Mutations in a minibinder against an Emticicia transcriptional regulator

The target is a helix-turn-helix transcriptional regulator from Emticicia, or possibly one domain of it.

Target sequence: MKLPDKKFIAMTIEIIEANYDNKDFGCPELCEALGMSRSHIHRKIKKAFNTSTSGFILQIRMEKAKEFLMQKNQKISSIAHKVGFSDANYFSRSFSTFYGISPIRYRQMLMKSRD

Starting binder: MKTPKEQFEEAYQEFEKKAARLRAAYRKAKESGEPSEEIELLVLERGAENAVRSLKIKHLRKLKKLLIEIDEEEKQ

Every structure and outcome here reflects a computer model's picture of the interface rather than an experiment.

We begin with the binder mutant Arg61→Ser/Ile70→Tyr, which is predicted to bind much more tightly. Both positions are on helix 3. Arg61 lies against the target's Glu17 but also near its Lys64, a like charge. Serine removes that likely repulsion and hydrogen-bonds to Glu17. Position 70 trades the target's Leu3 for its Lys6. Either mutation could be responsible, and both go forward as the running best.

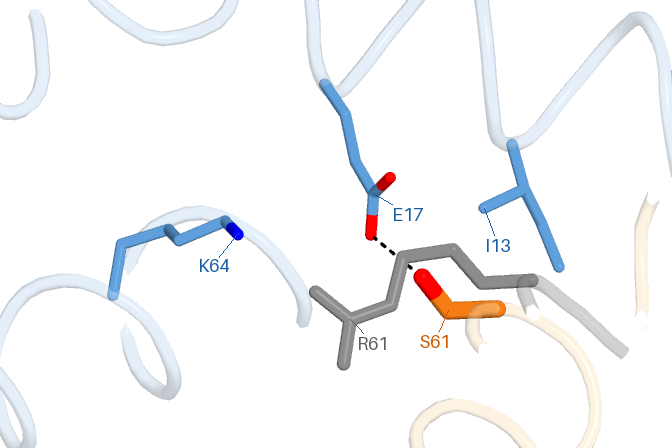
Arg61→Ser, with the old side chain gray, the new one orange, and target Ile13, Glu17 and Lys64 blue. In every panel, a dashed line is a polar contact in that particular model; the discussion ignores those that don't recur across predictions.

Glu45→Ser/Asn50→Phe/Ile57→Tyr/Ile68→Phe is a large predicted loss. The mutant cannot be placed reliably, so we have only the old contacts. Glu45 forms a salt bridge with target Lys66, the binder's Asn50 hydrogen-bonds to target Gln59 and Phe98, and both isoleucines meet largely nonpolar surface. Any of these could matter, and we keep none of the mutations.

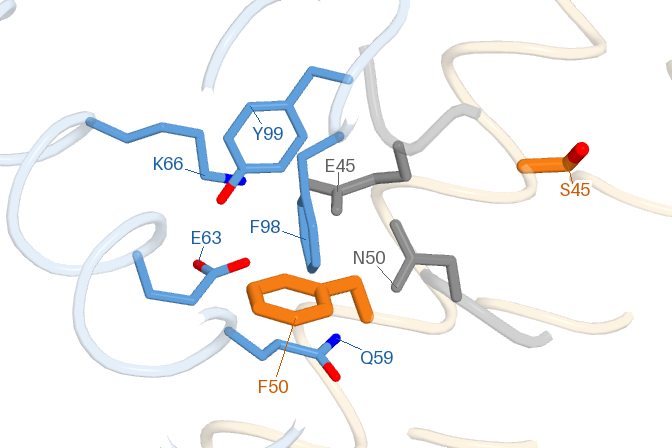
Asn50→Phe/Glu45→Ser laid onto the earlier pose, with target Gln59, Lys66, Phe98 and Tyr99.

His59→Met/Asp71→Glu is predicted to be helpful and becomes the running best. Position 59 has no lasting contact either way. Asp71 rests against the target's Lys7, while glutamate, one carbon longer, touches both Lys6 and Lys7 and hydrogen-bonds to their backbone. That reach is the likelier explanation, though the mutations are not tested apart.

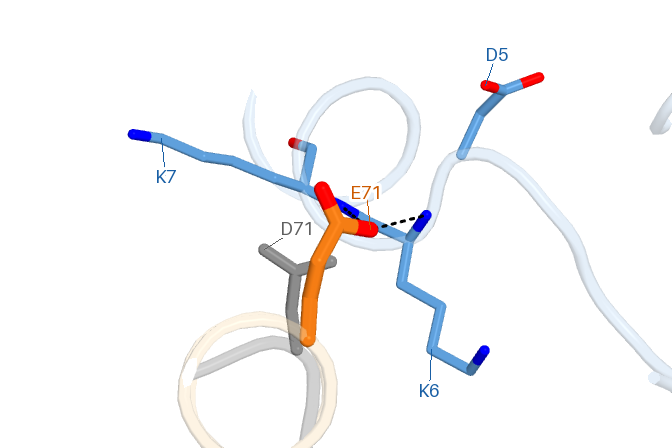
Asp71→Glu beside target Asp5, Lys6 and Lys7.

With Arg53→Val/Glu74→Gln, the design is predicted to bind far more weakly. Arg53, on helix 3, hydrogen-bonds to the target's Gln59 and to the backbone of its Phe49 and Asn50. Short, nonpolar valine merely touches Gln59. Position 74 also gives up a salt bridge to target Lys6, and the running best stands.

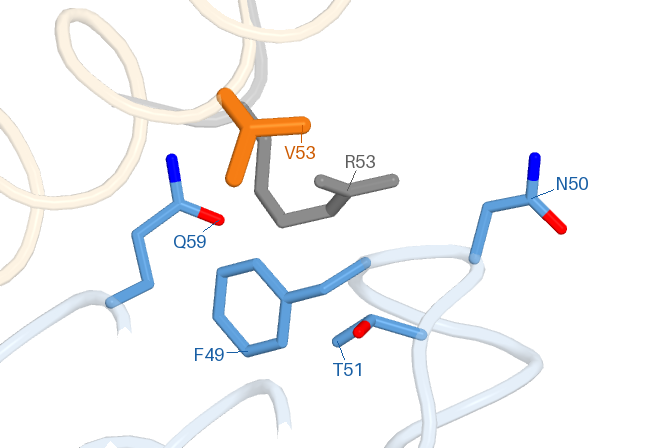
Arg53→Val with target Phe49, Asn50, Thr51 and Gln59.

Tyr12→Phe/Asn50→Leu/Lys64→Asn/Glu74→Gln is predicted to be very harmful, and yields no dependable structure. In the running best, the binder's Lys64 stretches across target Ala10, Ile13 and Glu14 and pairs with Glu17. Asparagine is probably too short for that and has no charge, but the other mutations remove polar groups or charge too.

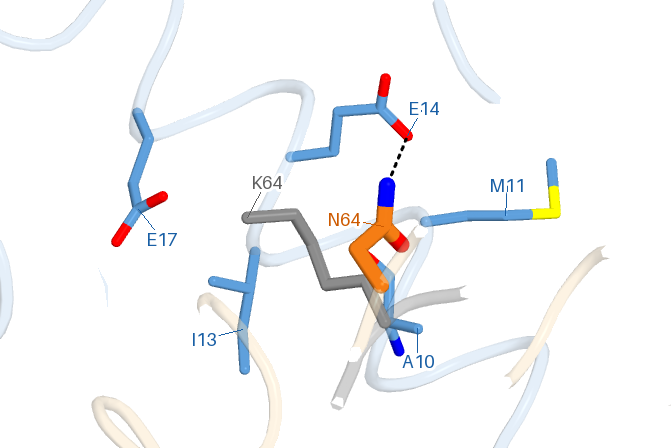
Lys64→Asn near target Ala10, Ile13, Glu14 and Glu17.

Leu67→Asp/Tyr70→Glu brings a large predicted loss. Both original side chains lean on the target's Lys6, and Leu67 also covers its Ala10. Asp67 makes a salt bridge to Lys6, while Glu70 finds no regular partner. A charge pair apparently cannot replace the packing at this end of helix 3.

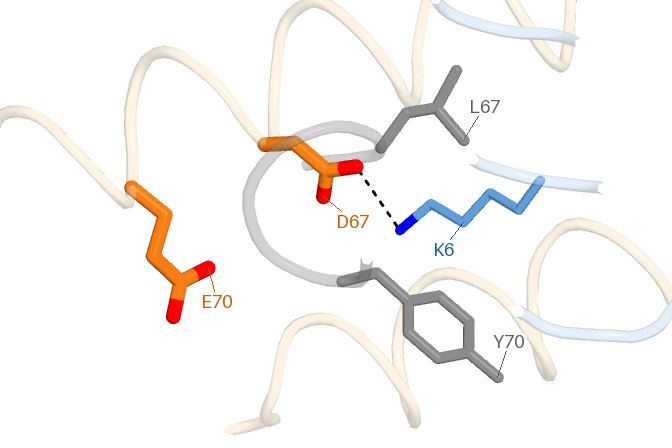
Leu67→Asp/Tyr70→Glu beside target Lys6, with the old binder laid onto the new pose.

Leu42→Pro/Ser61→Arg is predicted to bind much more weakly. The restored arginine pairs with target Glu17, yet again sits near the target's positive Lys64. Position 42 only grazes the target before and after, but proline may distort helix 2, so we have two suspects.

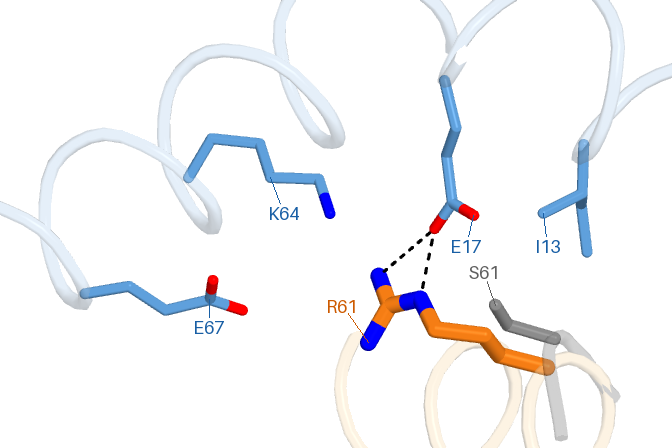
Ser61→Arg among target Ile13, Glu17, Lys64 and Glu67.

For Arg53→Gln/Glu71→Asp, the predicted loss is large. Gln53 retains only the hydrogen bond to the backbone of target Phe49. Asp71 still touches target Lys6 and Lys7 but bonds to neither backbone. Both replacements are polar, yet seem too short for the job.

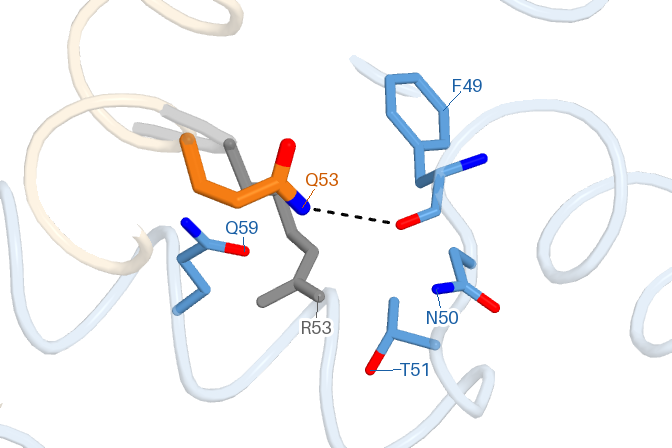
Arg53→Gln with target Phe49, Asn50, Thr51 and Gln59.

Tyr12→Phe/Ile39→Ala/Lys64→Ala/Glu71→Asp is predicted to be very harmful. Alanine at 64 loses the salt bridge to target Glu17 and most of the packing. Asp71 exchanges its backbone hydrogen bonds for a salt bridge to target Lys7, and Phe12 lets go of target Lys2. The whole binder shifts, which makes blame hard to assign.

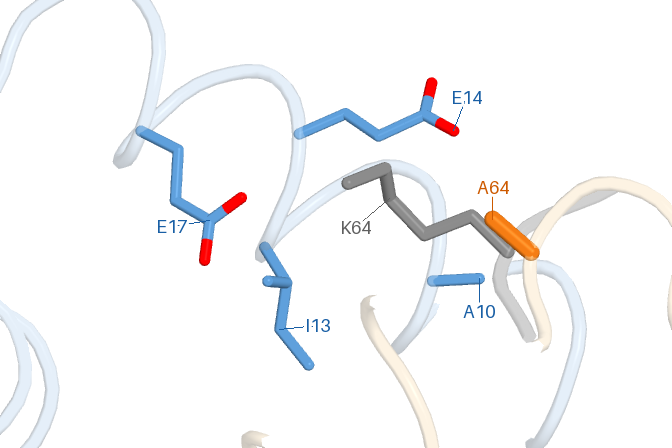
Lys64→Ala facing target Ala10, Ile13, Glu14 and Glu17.

Arg53→Asn/Tyr70→Ile is predicted to bind more weakly. Asn53 holds on to the target's Phe49 but loses its Asn50, Thr51 and Gln59. Ile70 still meets target Lys6, so the contacts point mainly to position 53.

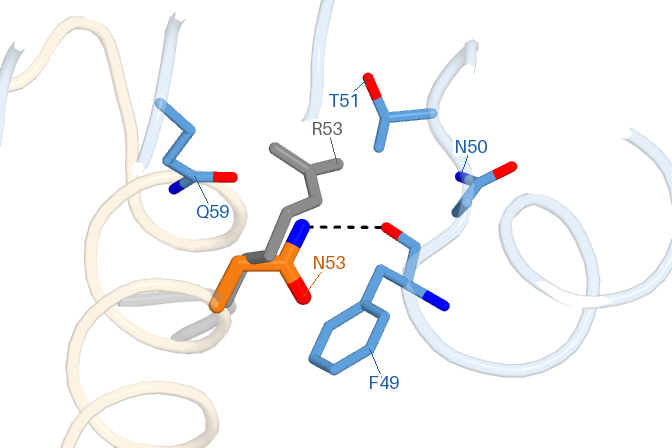
Arg53→Asn beside target Phe49, Asn50, Thr51 and Gln59.

Next, Lys56→Arg/Glu71→Gln gives a large predicted loss, with no trustworthy placement. Lys56 lies on target Phe49 and hydrogen-bonds to the backbone of Ala48. Arginine's broader tip may fit poorly there, and Gln71 removes a negative charge beside two target lysines.

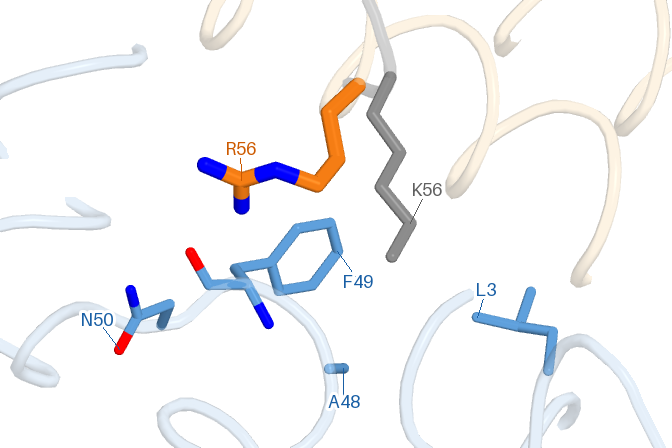
Lys56→Arg laid onto the earlier pose, near target Ala48 and Phe49.

Arg53→Glu/Ile68→Ala is predicted to bind far more weakly, and its position on the target is uncertain. Glutamate cannot donate hydrogen bonds to backbone carbonyls as arginine does, and shortening Ile68 probably costs its contact with target Ala10.

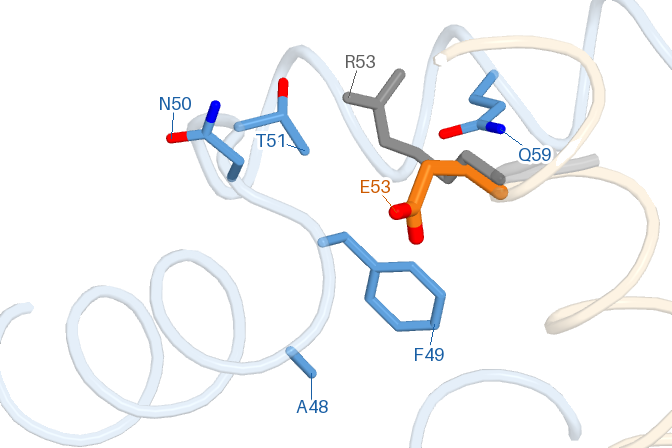
Arg53→Glu near target Phe49, Asn50, Thr51 and Gln59.

Phe8→Val/Glu45→Asp/Ile57→Asp/Glu71→Gln is predicted to be very harmful. No reliable complex emerges, but Ile57 normally sits among the target's Phe49, Phe56, Gln59 and Ile60. Burying a charge in that mostly oily patch should be costly, although the other mutations may contribute.

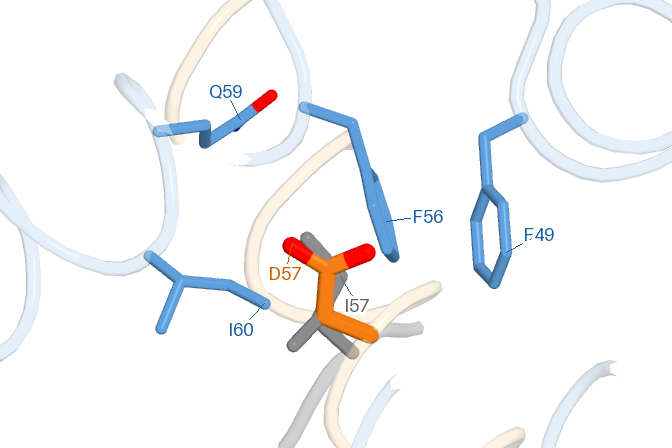
Ile57→Asp laid onto the earlier pose, among target Phe49, Phe56, Gln59 and Ile60.

Ala24→Arg/Ile39→Ala/Lys58→Asp/Lys64→Ala produces a large predicted loss. Positions 24 and 39 make no consistent contact here. The two lysines, however, form salt bridges, Lys58 to target Glu63 and Lys64 to target Glu17, and both vanish. This acidic surface seems to want positive partners.

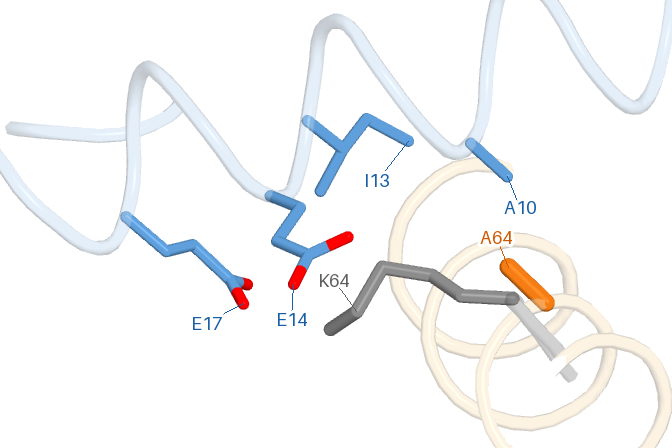
Lys64→Ala with target Ala10, Ile13, Glu14 and Glu17.

The mutant Leu42→Phe/Leu67→Phe is predicted to bind much more weakly. Leu42 only brushes target Tyr99, while Leu67 fits against target Lys6 and Ala10. A ring may be too bulky at either site, but without a credible structure the contacts cannot tell us.

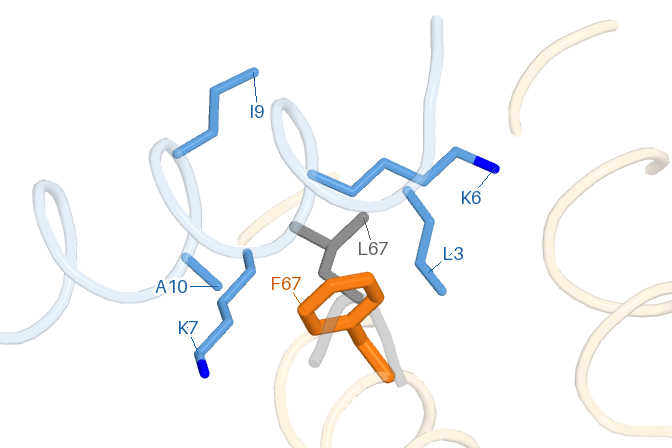
Leu67→Phe near target Leu3, Lys6, Lys7, Ile9 and Ala10.

Arg46→Met/Glu71→Gln is predicted to be very harmful. On helix 2, Arg46 hydrogen-bonds to the backbone of target Thr97, whereas methionine simply rests on target Tyr99. Gln71 keeps the backbone bond to target Lys7 but drops the one to Lys6. Both ends of the interface may loosen, and the running best is unchanged.

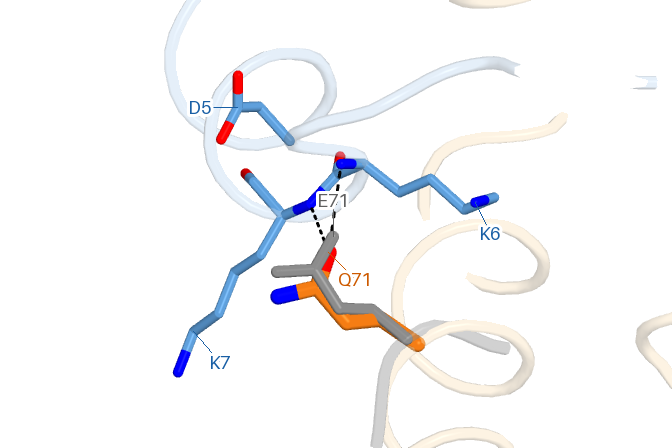
Glu71→Gln beside target Asp5, Lys6 and Lys7.

Ala11→Pro/Lys18→Arg/Ile57→Trp/Lys58→Arg is a predicted gain, and all four mutations enter the running best. Tryptophan keeps the target's Phe56 and Ile60, leaves its Phe49 and Gln59, and reaches its Ile13, Glu63 and Lys64. It also hydrogen-bonds to target Glu17, which suits a large ring with one donor at a nonpolar patch edged by acids. Arg58 keeps the salt bridge to target Glu63 and adds one to Glu67. Positions 11 and 18, on helix 1, make no lasting contact, so the helix 3 pair probably matters more, though nothing isolates it.

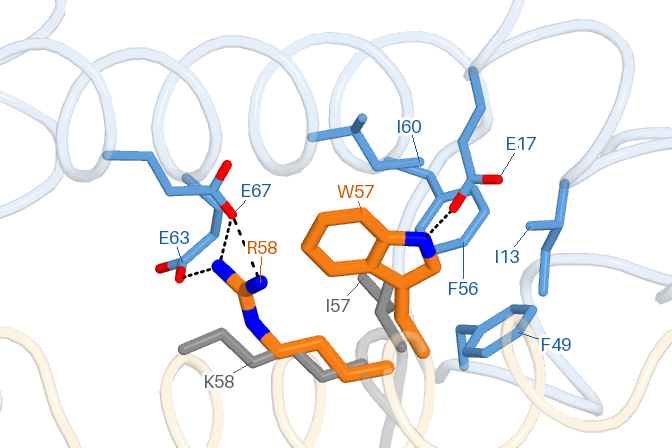
Ile57→Trp/Lys58→Arg among target Ile13, Glu17, Phe49, Phe56, Ile60, Glu63 and Glu67.

Ser61→Tyr/Tyr70→Glu is predicted to bind far more weakly, with no settled arrangement. Tyrosine may crowd the spot where Ser61 bonds to target Glu17. Glutamate probably forfeits Tyr70's packing against target Met1 and Lys6, much as it lost contact earlier.

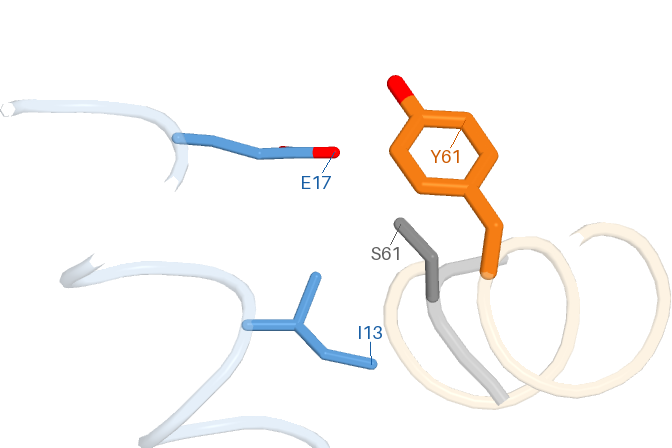
Ser61→Tyr beside target Ile13 and Glu17.

Arg53→Met/Lys56→Arg comes out as a large predicted loss. Both new side chains still touch target Phe49, and Met53 also meets target Gln59, but the hydrogen bonds from both positions are gone. Packing alone appears insufficient here.

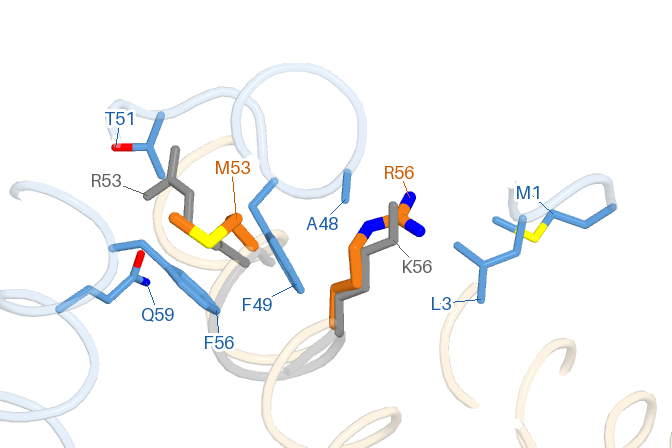
Arg53→Met/Lys56→Arg with target Ala48, Phe49, Thr51 and Gln59.

The best design overall therefore carries Ala11→Pro/Lys18→Arg/Ile57→Trp/Lys58→Arg/His59→Met/Arg61→Ser/Ile70→Tyr/Asp71→Glu. It is predicted to bind much more tightly than the start, with a confidently modelled interface.

Final binder: MKTPKEQFEEPYQEFEKRAARLRAAYRKAKESGEPSEEIELLVLERGAENAVRSLKWRMLSKLKKLLIEYEEEEKQ

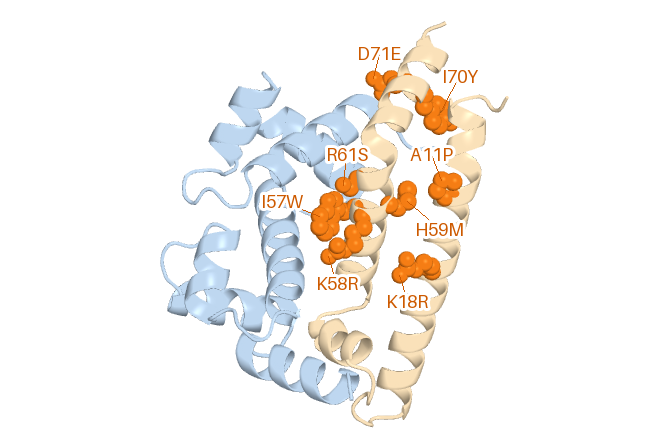
The final complex, with the target pale blue, the binder pale orange and the mutated side chains as orange spheres.

So what does this target want? The predictions favor an interface carried by the binder's helix 3, though every mutant combines changes, so each preference is an inference. They favor long side chains that hydrogen-bond to the target's backbone: Arg53 most consistently, along with Lys56, Glu71 and, on helix 2, Arg46. Position 57 suits a large hydrophobic residue, with tryptophan in the best design. Positive charges at 58 and 64 meet the target's glutamates, a small polar serine fits at 61, and Leu67 and Tyr70 supply packing around the target's Lys6.

The predictions argue against replacing Arg53, shortening the binder's Lys64, shortening or neutralizing Glu71, or adding bulk at 61. They also disfavor acids at 57, 58, 67 and 70, even where a target lysine offers a salt bridge.